The binder covers a surface of PurS, a phosphoribosylformylglycinamidine synthase subunit from an unclassified Synechococcus, made up of a highly charged helix, a strand and nearby loops. The binder is a nanobody, and both chains are numbered sequentially, without an antibody numbering scheme. All structures and outcomes here are computed, and none has been measured.

Target sequence: MPRYQARVLVNLRSSVLDPAGEATRSAAFRLGVDGVSKLRIGKAVELELEAPDEDEARRRLELLSDRLLANPVIENWTLELQQA

Starting nanobody: QVQLQESGGGLVQAGGSLRLSCAAAGRISSISQIGWFRQAPGKEREFVGTMLWRIDRTYYADSVKGRFIISRDNAKNTVYLQMNSLKPEDTAVYYCAAGRDGNWDPEEFDYWGQGTQVTVSS

Computed backbone of the complex, before any changes:
């Protein structure tokens, strides 16, 4: 059975306020790091799965991303997939 | 490479219906979504709705929710936009687009069709 390595990056949509990002940007300025104009925080989910082919692997990862890993009302997801 | 071609645009009376088609060709296995945008003269391109085509999940802009329906055929190479209860403010050039991710910002779509005109008269 082919094995796949995947990374799902989940971020708030650009239109959604990111209080953690704003707080981090503020802290960066206090640390002496200026020039940060946009700072957004998300999560990376890394996983491996076995699937019969790449199309089925993508389907399962898209289902997982849409229904479990992200809230599609307020979050995006980006899928990276490689056969191991 | 994915190629997209819209069809089905035209002139329709307010309250009427129209169905747009988006034919996709090429390496469609690499894309996660096929969606629809529209652009009226002098306005920015606006999200209409999208389909995560492998899992049959659809999402719509609030302005069209309940009136527009996205579907696909059994061959899975064509996505449709059924537009019901059309209003003059729905007048625009409609584009289909394809992207690799679950993000429907226009910048995240890698492939675009050439557009089809929809005109809704009162």
């Amino acid at each position: 059975m082919p094995r796949y390595q995947a990374r799902v990056l989940v971020n708030l949509r650009s239109s959604v306020l990111d209080p953690a990002g704003e707080a981090t940007r503020s802290a960066a300025f206090r640390l002496g790091v200026d020039g940060v104009s946009k700072l957004r925080i998300g999560k990376a989910v890394e996983l491996e799965l076995e699937a019969p082919d790449e199309d089925e692997a993508r389907r399962r990862l898209e289902l997982l991303s849409d229904r479990l890993l992200a809230n599609p009302v307020i979050e995006n997801w980006t899928l990276e997939l490689q056969q191991a | 490479q994915v190629q997209l071609q819209e069809s089905g645009g035209g002139l329709v009376q307010a309250g009427g219906s129209l169905r747009l088609s988006c034919a996709a060709a090429g390496r469609i296995s690499s894309i996660s979504q096929i969606g629809w945008f529209r652009q009226a003269p002098g306005k920015e391109r606006e999200f209409v709705g999208t389909m995560l085509w492998r899992i049959d999940r659809t999402y719509y802009a609030d302005s069209v929710k309940g009136r527009f329906i996205i579907s696909r055929d059994n061959a899975k190479n064509t996505v449709y936009l059924q537009m019901n209860s059309l209003k003059p403010e729905d007048t625009a050039v409609y584009y289909c687009a394809a992207g690799r991710d679950g993000n429907w910002d226009p910048e995240e779509f890698d492939y675009w069709g050439q557009g089809t005109q929809v005109t809704v008269s009162s």

At the start, the nanobody's Ser32 in CDR1 and its CDR2 loop mainly face the target's helix, from Asp55 to Arg67. CDR3 lies along the target's strand, Asn76 to Leu79, and reaches its loop residue Arg13. Each mutant is built on the best design so far and compared with it.

With Leu52→Phe/Asp101→Leu, predicted binding is much weaker. In CDR2, Phe52 keeps the leucine's contact with target Trp77 but loses that with Asp66. In CDR3, Leu101 still meets target Thr78, but its nonpolar side chain cannot hydrogen-bond to the Leu79 backbone as aspartate does. Either change could be responsible.

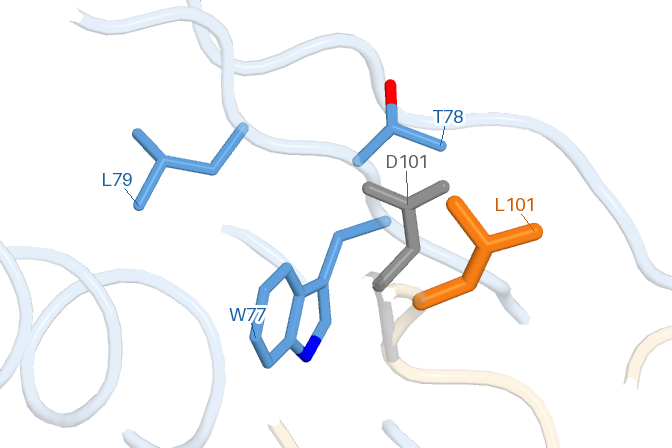
Asp101→Leu beside target Trp77, Thr78 and Leu79, with the old side chain gray, the new one orange and target residues blue. In every panel, a dashed line is a polar contact in that particular model; the discussion ignores those that don't recur across predictions.

Trp104→Phe, in CDR3, gives a poorer predicted binder. Both rings rest against target Arg13, but the smaller one probably offers the arginine less surface. The nanobody's Asp101 also loses its bond to the target backbone.

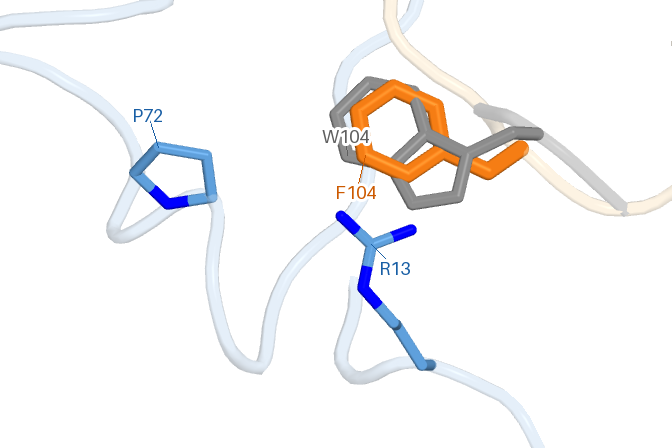
Trp104→Phe with target Arg13 and Pro72.

The Ser29→Asp/Tyr59→Met mutant comes out far behind in the prediction. CDR1 position 29 only grazes the target with either residue. In CDR2, Tyr59 hydrogen-bonds to target Asp66 and lies against Pro72, whereas the flexible methionine makes no lasting contact. Losing the ring is the likelier cause, although it is not tested alone.

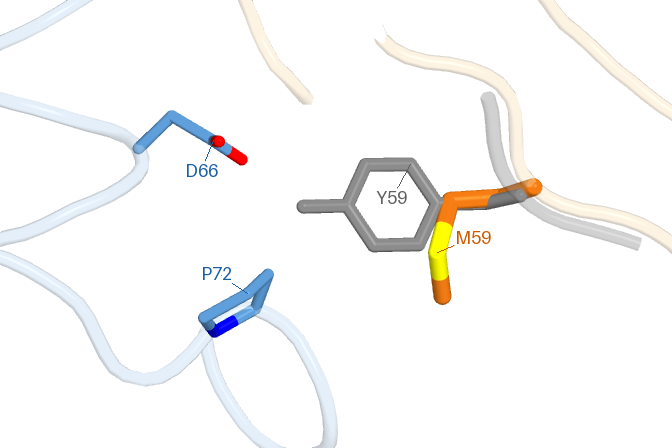
Tyr59→Met with target Asp66 and Pro72.

Leu52→His/Gly102→Lys is predicted to impair binding severely. Beforehand, Leu52 touches target Asp66 and Trp77, and Gly102 in CDR3 pairs backbone to backbone with Trp77. The mutant cannot be placed reliably on the target, so there are no new contacts to explain the result.

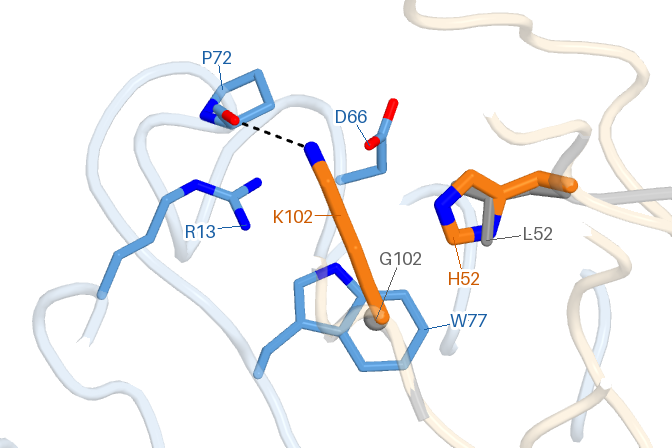
Gly102→Lys and Leu52→His with target Arg13, Asp66, Pro72 and Trp77.

Ile31→Val/Tyr59→Phe leaves predicted binding about the same, and the starting design is kept. Either residue at CDR1 position 31 merely brushes target Glu62. Phe59 gives up the hydrogen bond to target Asp66 but stays against Pro72. Taken with the methionine mutant, this suggests that the ring matters more than its hydroxyl.

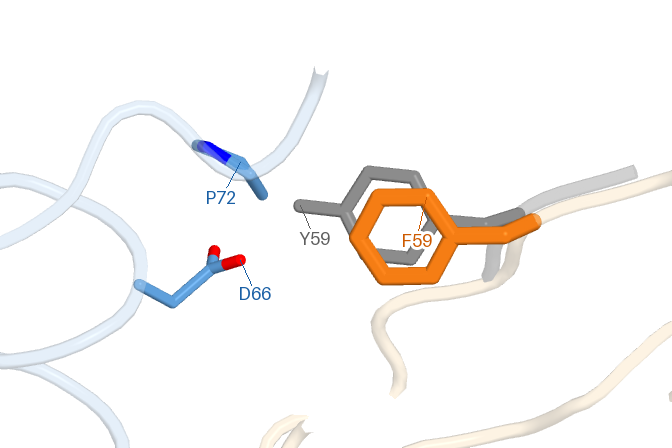
Tyr59→Phe with target Asp66 and Pro72.

For Ser32→Tyr, predicted binding is far weaker. The serine's hydrogen bond to target Glu62 gives way to a ring lying against Glu62 and Trp77. CDR3 gains contacts, but the nanobody's Leu52 loses both of its partners and Arg54 loses its salt bridge to target Asp55. The bulky ring seems to push CDR2 out of place.

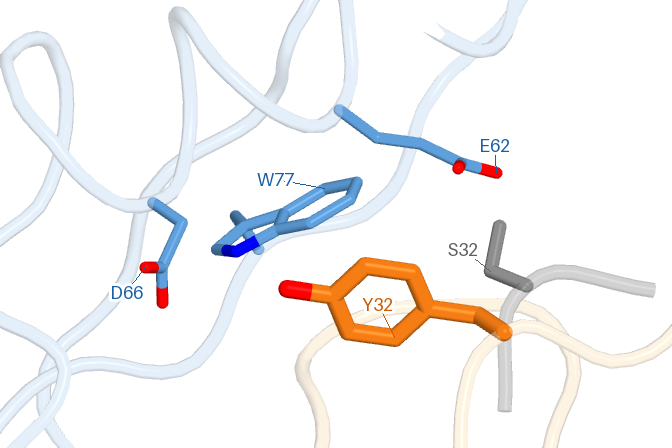
Ser32→Tyr with target Glu62, Asp66 and Trp77.

Arg54→Phe, in CDR2, scores below the starting design in the prediction. The arginine forms salt bridges with target Asp55 and Glu62, despite lying close to the positive Arg58. Phenylalanine touches only target Arg59. New hydrogen bonds to Arg58 from elsewhere in the nanobody apparently do not make up for the lost charge pairs.

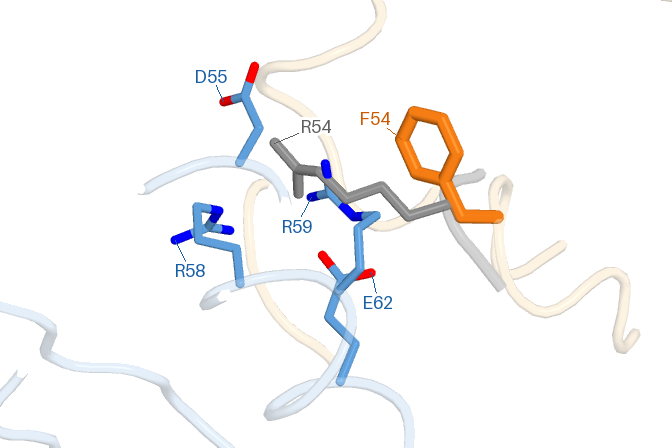
Arg54→Phe with target Asp55, Arg58, Arg59 and Glu62.

Asp101→Trp/Trp104→Tyr makes a much poorer predicted binder. Trp101 spreads over target Asn11, Asn76, Trp77 and Thr78 but lacks the bond to the Leu79 backbone. Tyr104 stays on target Arg13 with a smaller ring, as phenylalanine does. The blame cannot be divided, but a broader contact does not guarantee a better design.

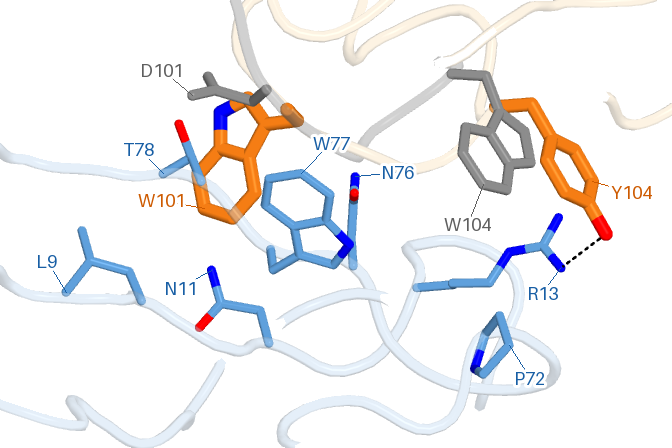
Asp101→Trp and Trp104→Tyr with target Asn11, Arg13, Asn76, Trp77 and Thr78.

Asp101→His is predicted to improve binding, and this mutant becomes the best design so far. Like aspartate, histidine sits against target Thr78 and hydrogen-bonds to the Leu79 backbone, so the contacts do not explain the gain. Keeping a polar group while shedding a negative charge may suit this acidic target.

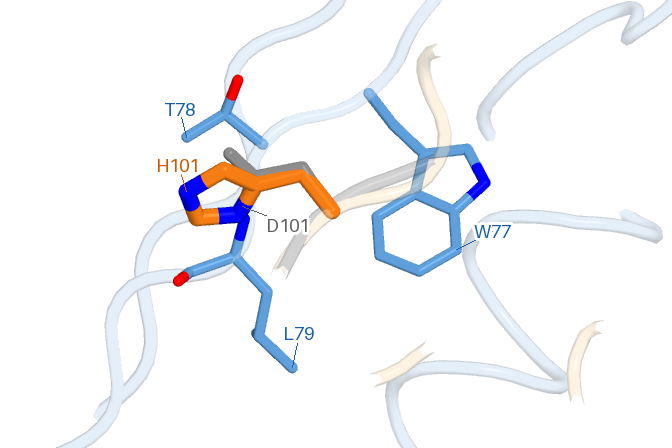
Asp101→His with target Trp77, Thr78 and Leu79.

With Arg57→Ala, in CDR2, predicted binding is essentially unchanged, and the change is not kept. Alanine hardly reaches the target, so the salt bridge to Asp66 disappears, but so does the close approach to the like-charged Arg67. The attraction and repulsion may roughly cancel.

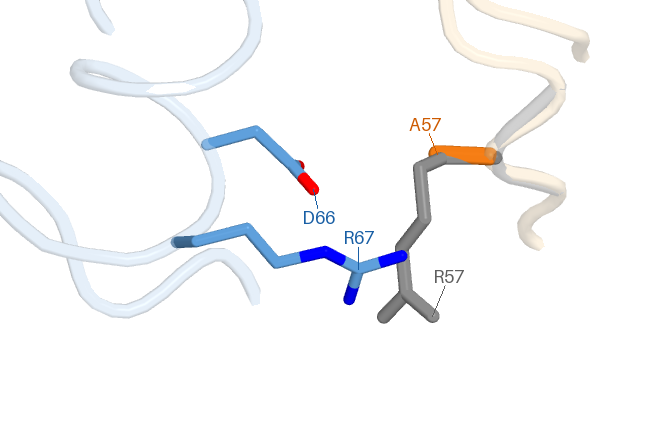
Arg57→Ala with target Asp66 and Arg67.

The CDR3 mutant Arg100→Asp/Gly102→Ser comes out ahead in the prediction, and both changes are carried forward alongside His101. Arg100 has no stable target contact, and Asp100 only skims Thr78 and Leu79. Ser102 keeps the backbone pairing with target Trp77, adds packing and hydrogen bonds to that residue, and bonds to Arg13 through its own backbone. His101 loses its bond to target Leu79. The contacts point to the serine, but this mutant cannot separate the two changes.

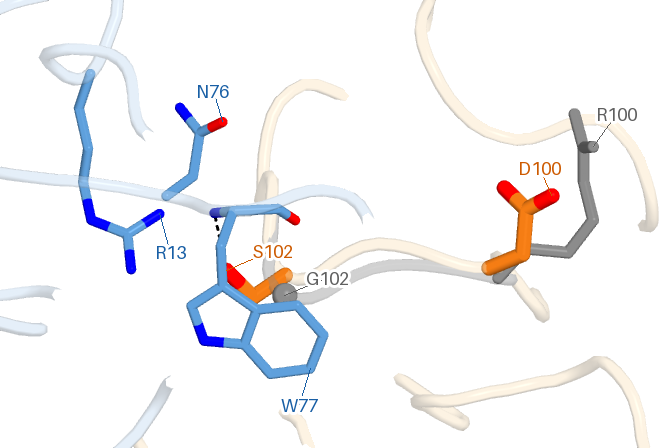
Gly102→Ser and Arg100→Asp with target Arg13, Asn76 and Trp77.

Predicted binding is weaker with Ser102→Phe. The backbone pairing survives and the ring lies against target Pro72 and Trp77, but the serine's other hydrogen bonds vanish, as does one from the nanobody's Asp105 to target Ser14. Nonpolar bulk appears to be a poor substitute for the hydroxyl.

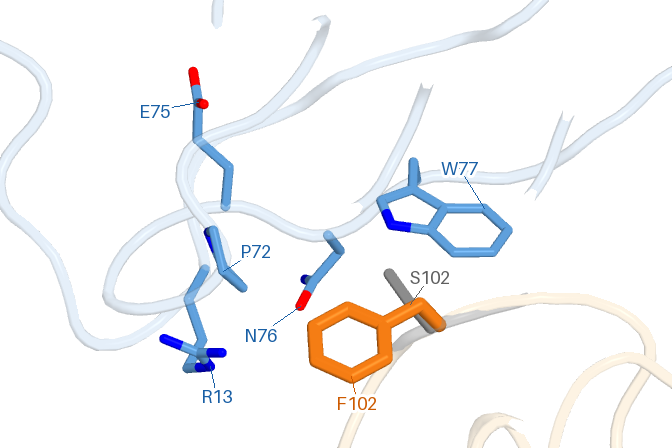
Ser102→Phe with target Arg13, Pro72, Asn76 and Trp77.

Leu52→His/Ile55→Val scores far below the best design so far in the prediction. His52 touches target Trp77 but no longer Asp66, and the nanobody's Tyr59 leaves Pro72. Val55 keeps the isoleucine's contacts with target Leu63 and Asp66 and adds Glu62 and Arg67. Every mutant replacing Leu52 fares badly, which suggests that leucine fits best, though each carries a second change.

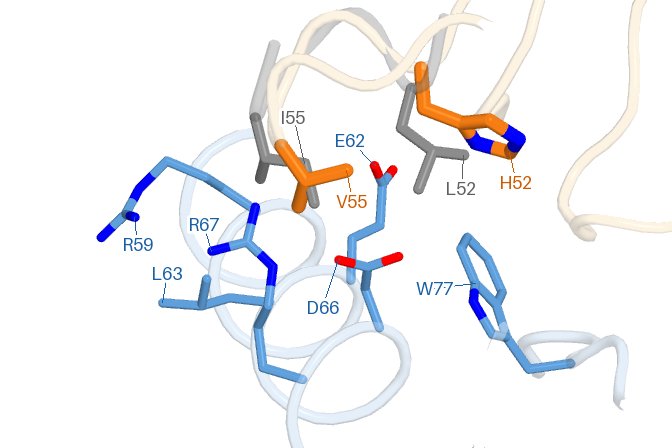
Ile55→Val and Leu52→His with target Glu62, Leu63, Asp66, Arg67 and Trp77.

Ser102→Gly, which restores the original residue, is predicted to impair binding greatly. Of the serine's contacts, only the backbone pairing with target Trp77 remains. Because Asp100 is still present, this isolates the serine as important in this design, probably through its hydrogen bonds and a less flexible loop.

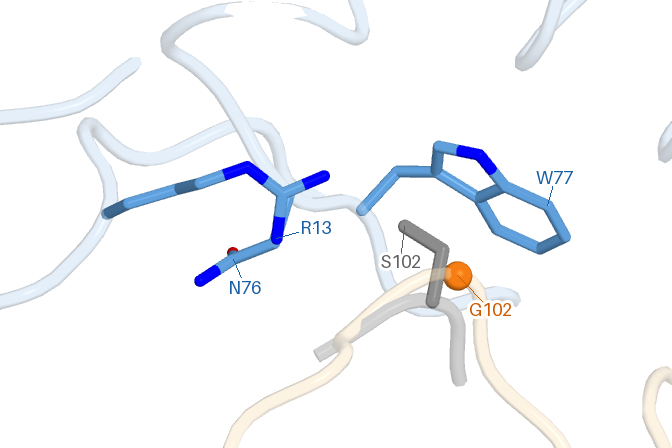
Ser102→Gly with target Arg13, Asn76 and Trp77.

Arg54→Trp/Asn103→Arg falls behind in the prediction. Trp54 lies across the target's helix but forms neither salt bridge. In CDR3, Arg103 keeps the contact with target Asn76 and adds a hydrogen bond to Thr78, while the nanobody's Ser32 and Ser102 each lose one. The result agrees with that for Phe54, although Arg103 may contribute.

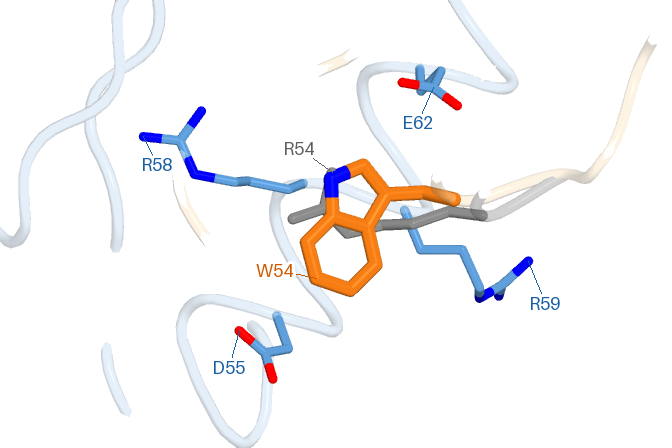
Arg54→Trp with target Asp55, Arg58, Arg59 and Glu62.

Ser32→Arg yields a far poorer predicted binder. In place of the serine's hydrogen bond, arginine forms a salt bridge with target Glu62 and reaches the Leu79 backbone, but it also approaches the positive Arg58. As with tyrosine, the nanobody's Leu52 parts from target Trp77 and Arg54 from Asp55, again suggesting too little room.

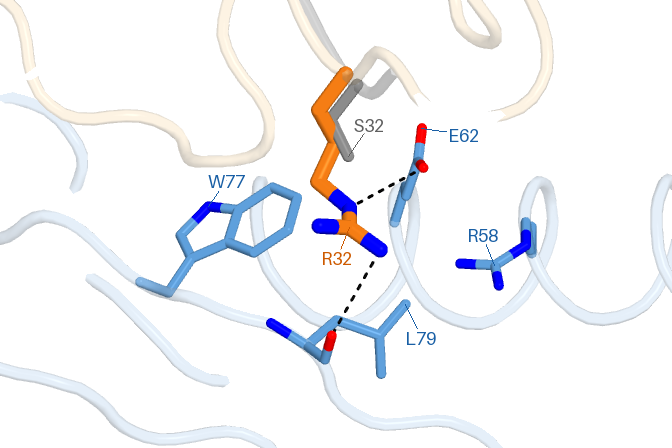
Ser32→Arg with target Arg58, Glu62, Trp77 and Leu79.

The best design overall carries Arg100→Asp/Asp101→His/Gly102→Ser. Its predicted binding is stronger than that of the starting nanobody, and its interface is modelled with confidence.

Final nanobody: QVQLQESGGGLVQAGGSLRLSCAAAGRISSISQIGWFRQAPGKEREFVGTMLWRIDRTYYADSVKGRFIISRDNAKNTVYLQMNSLKPEDTAVYYCAAGDHSNWDPEEFDYWGQGTQVTVSS

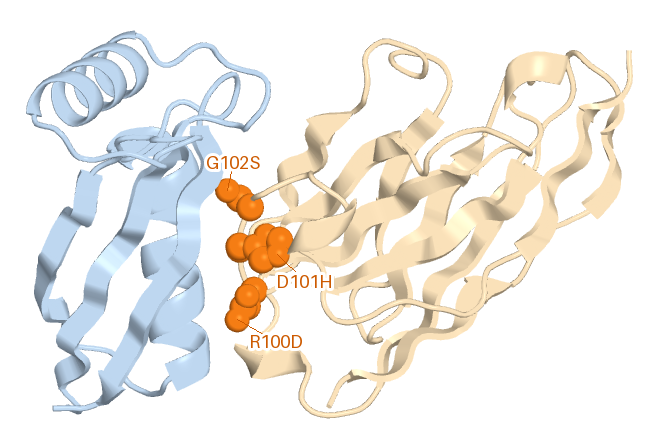
The final complex, with the target pale blue, the nanobody pale orange and side chains that differ from the start as orange spheres.

Along the target's strand and loops, the predictions favor a small hydrogen-bonding serine at nanobody position 102 against Trp77, histidine at 101 beside Thr78, and a large tryptophan at 104 on Arg13. Along the helix, they favor a small serine at 32 by Glu62 and arginine at 54 to pair with Asp55 and Glu62. With less certainty, they favor leucine at 52 between Asp66 and Trp77, and an aromatic ring at 59 on Pro72. The nanobody's Arg57 and the hydroxyl of its Tyr59 appear dispensable. The predictions argue against bulk at 32, glycine or phenylalanine at 102, a smaller ring at 104, and trading the charge at 54 for an aromatic ring, even when such changes add new contacts.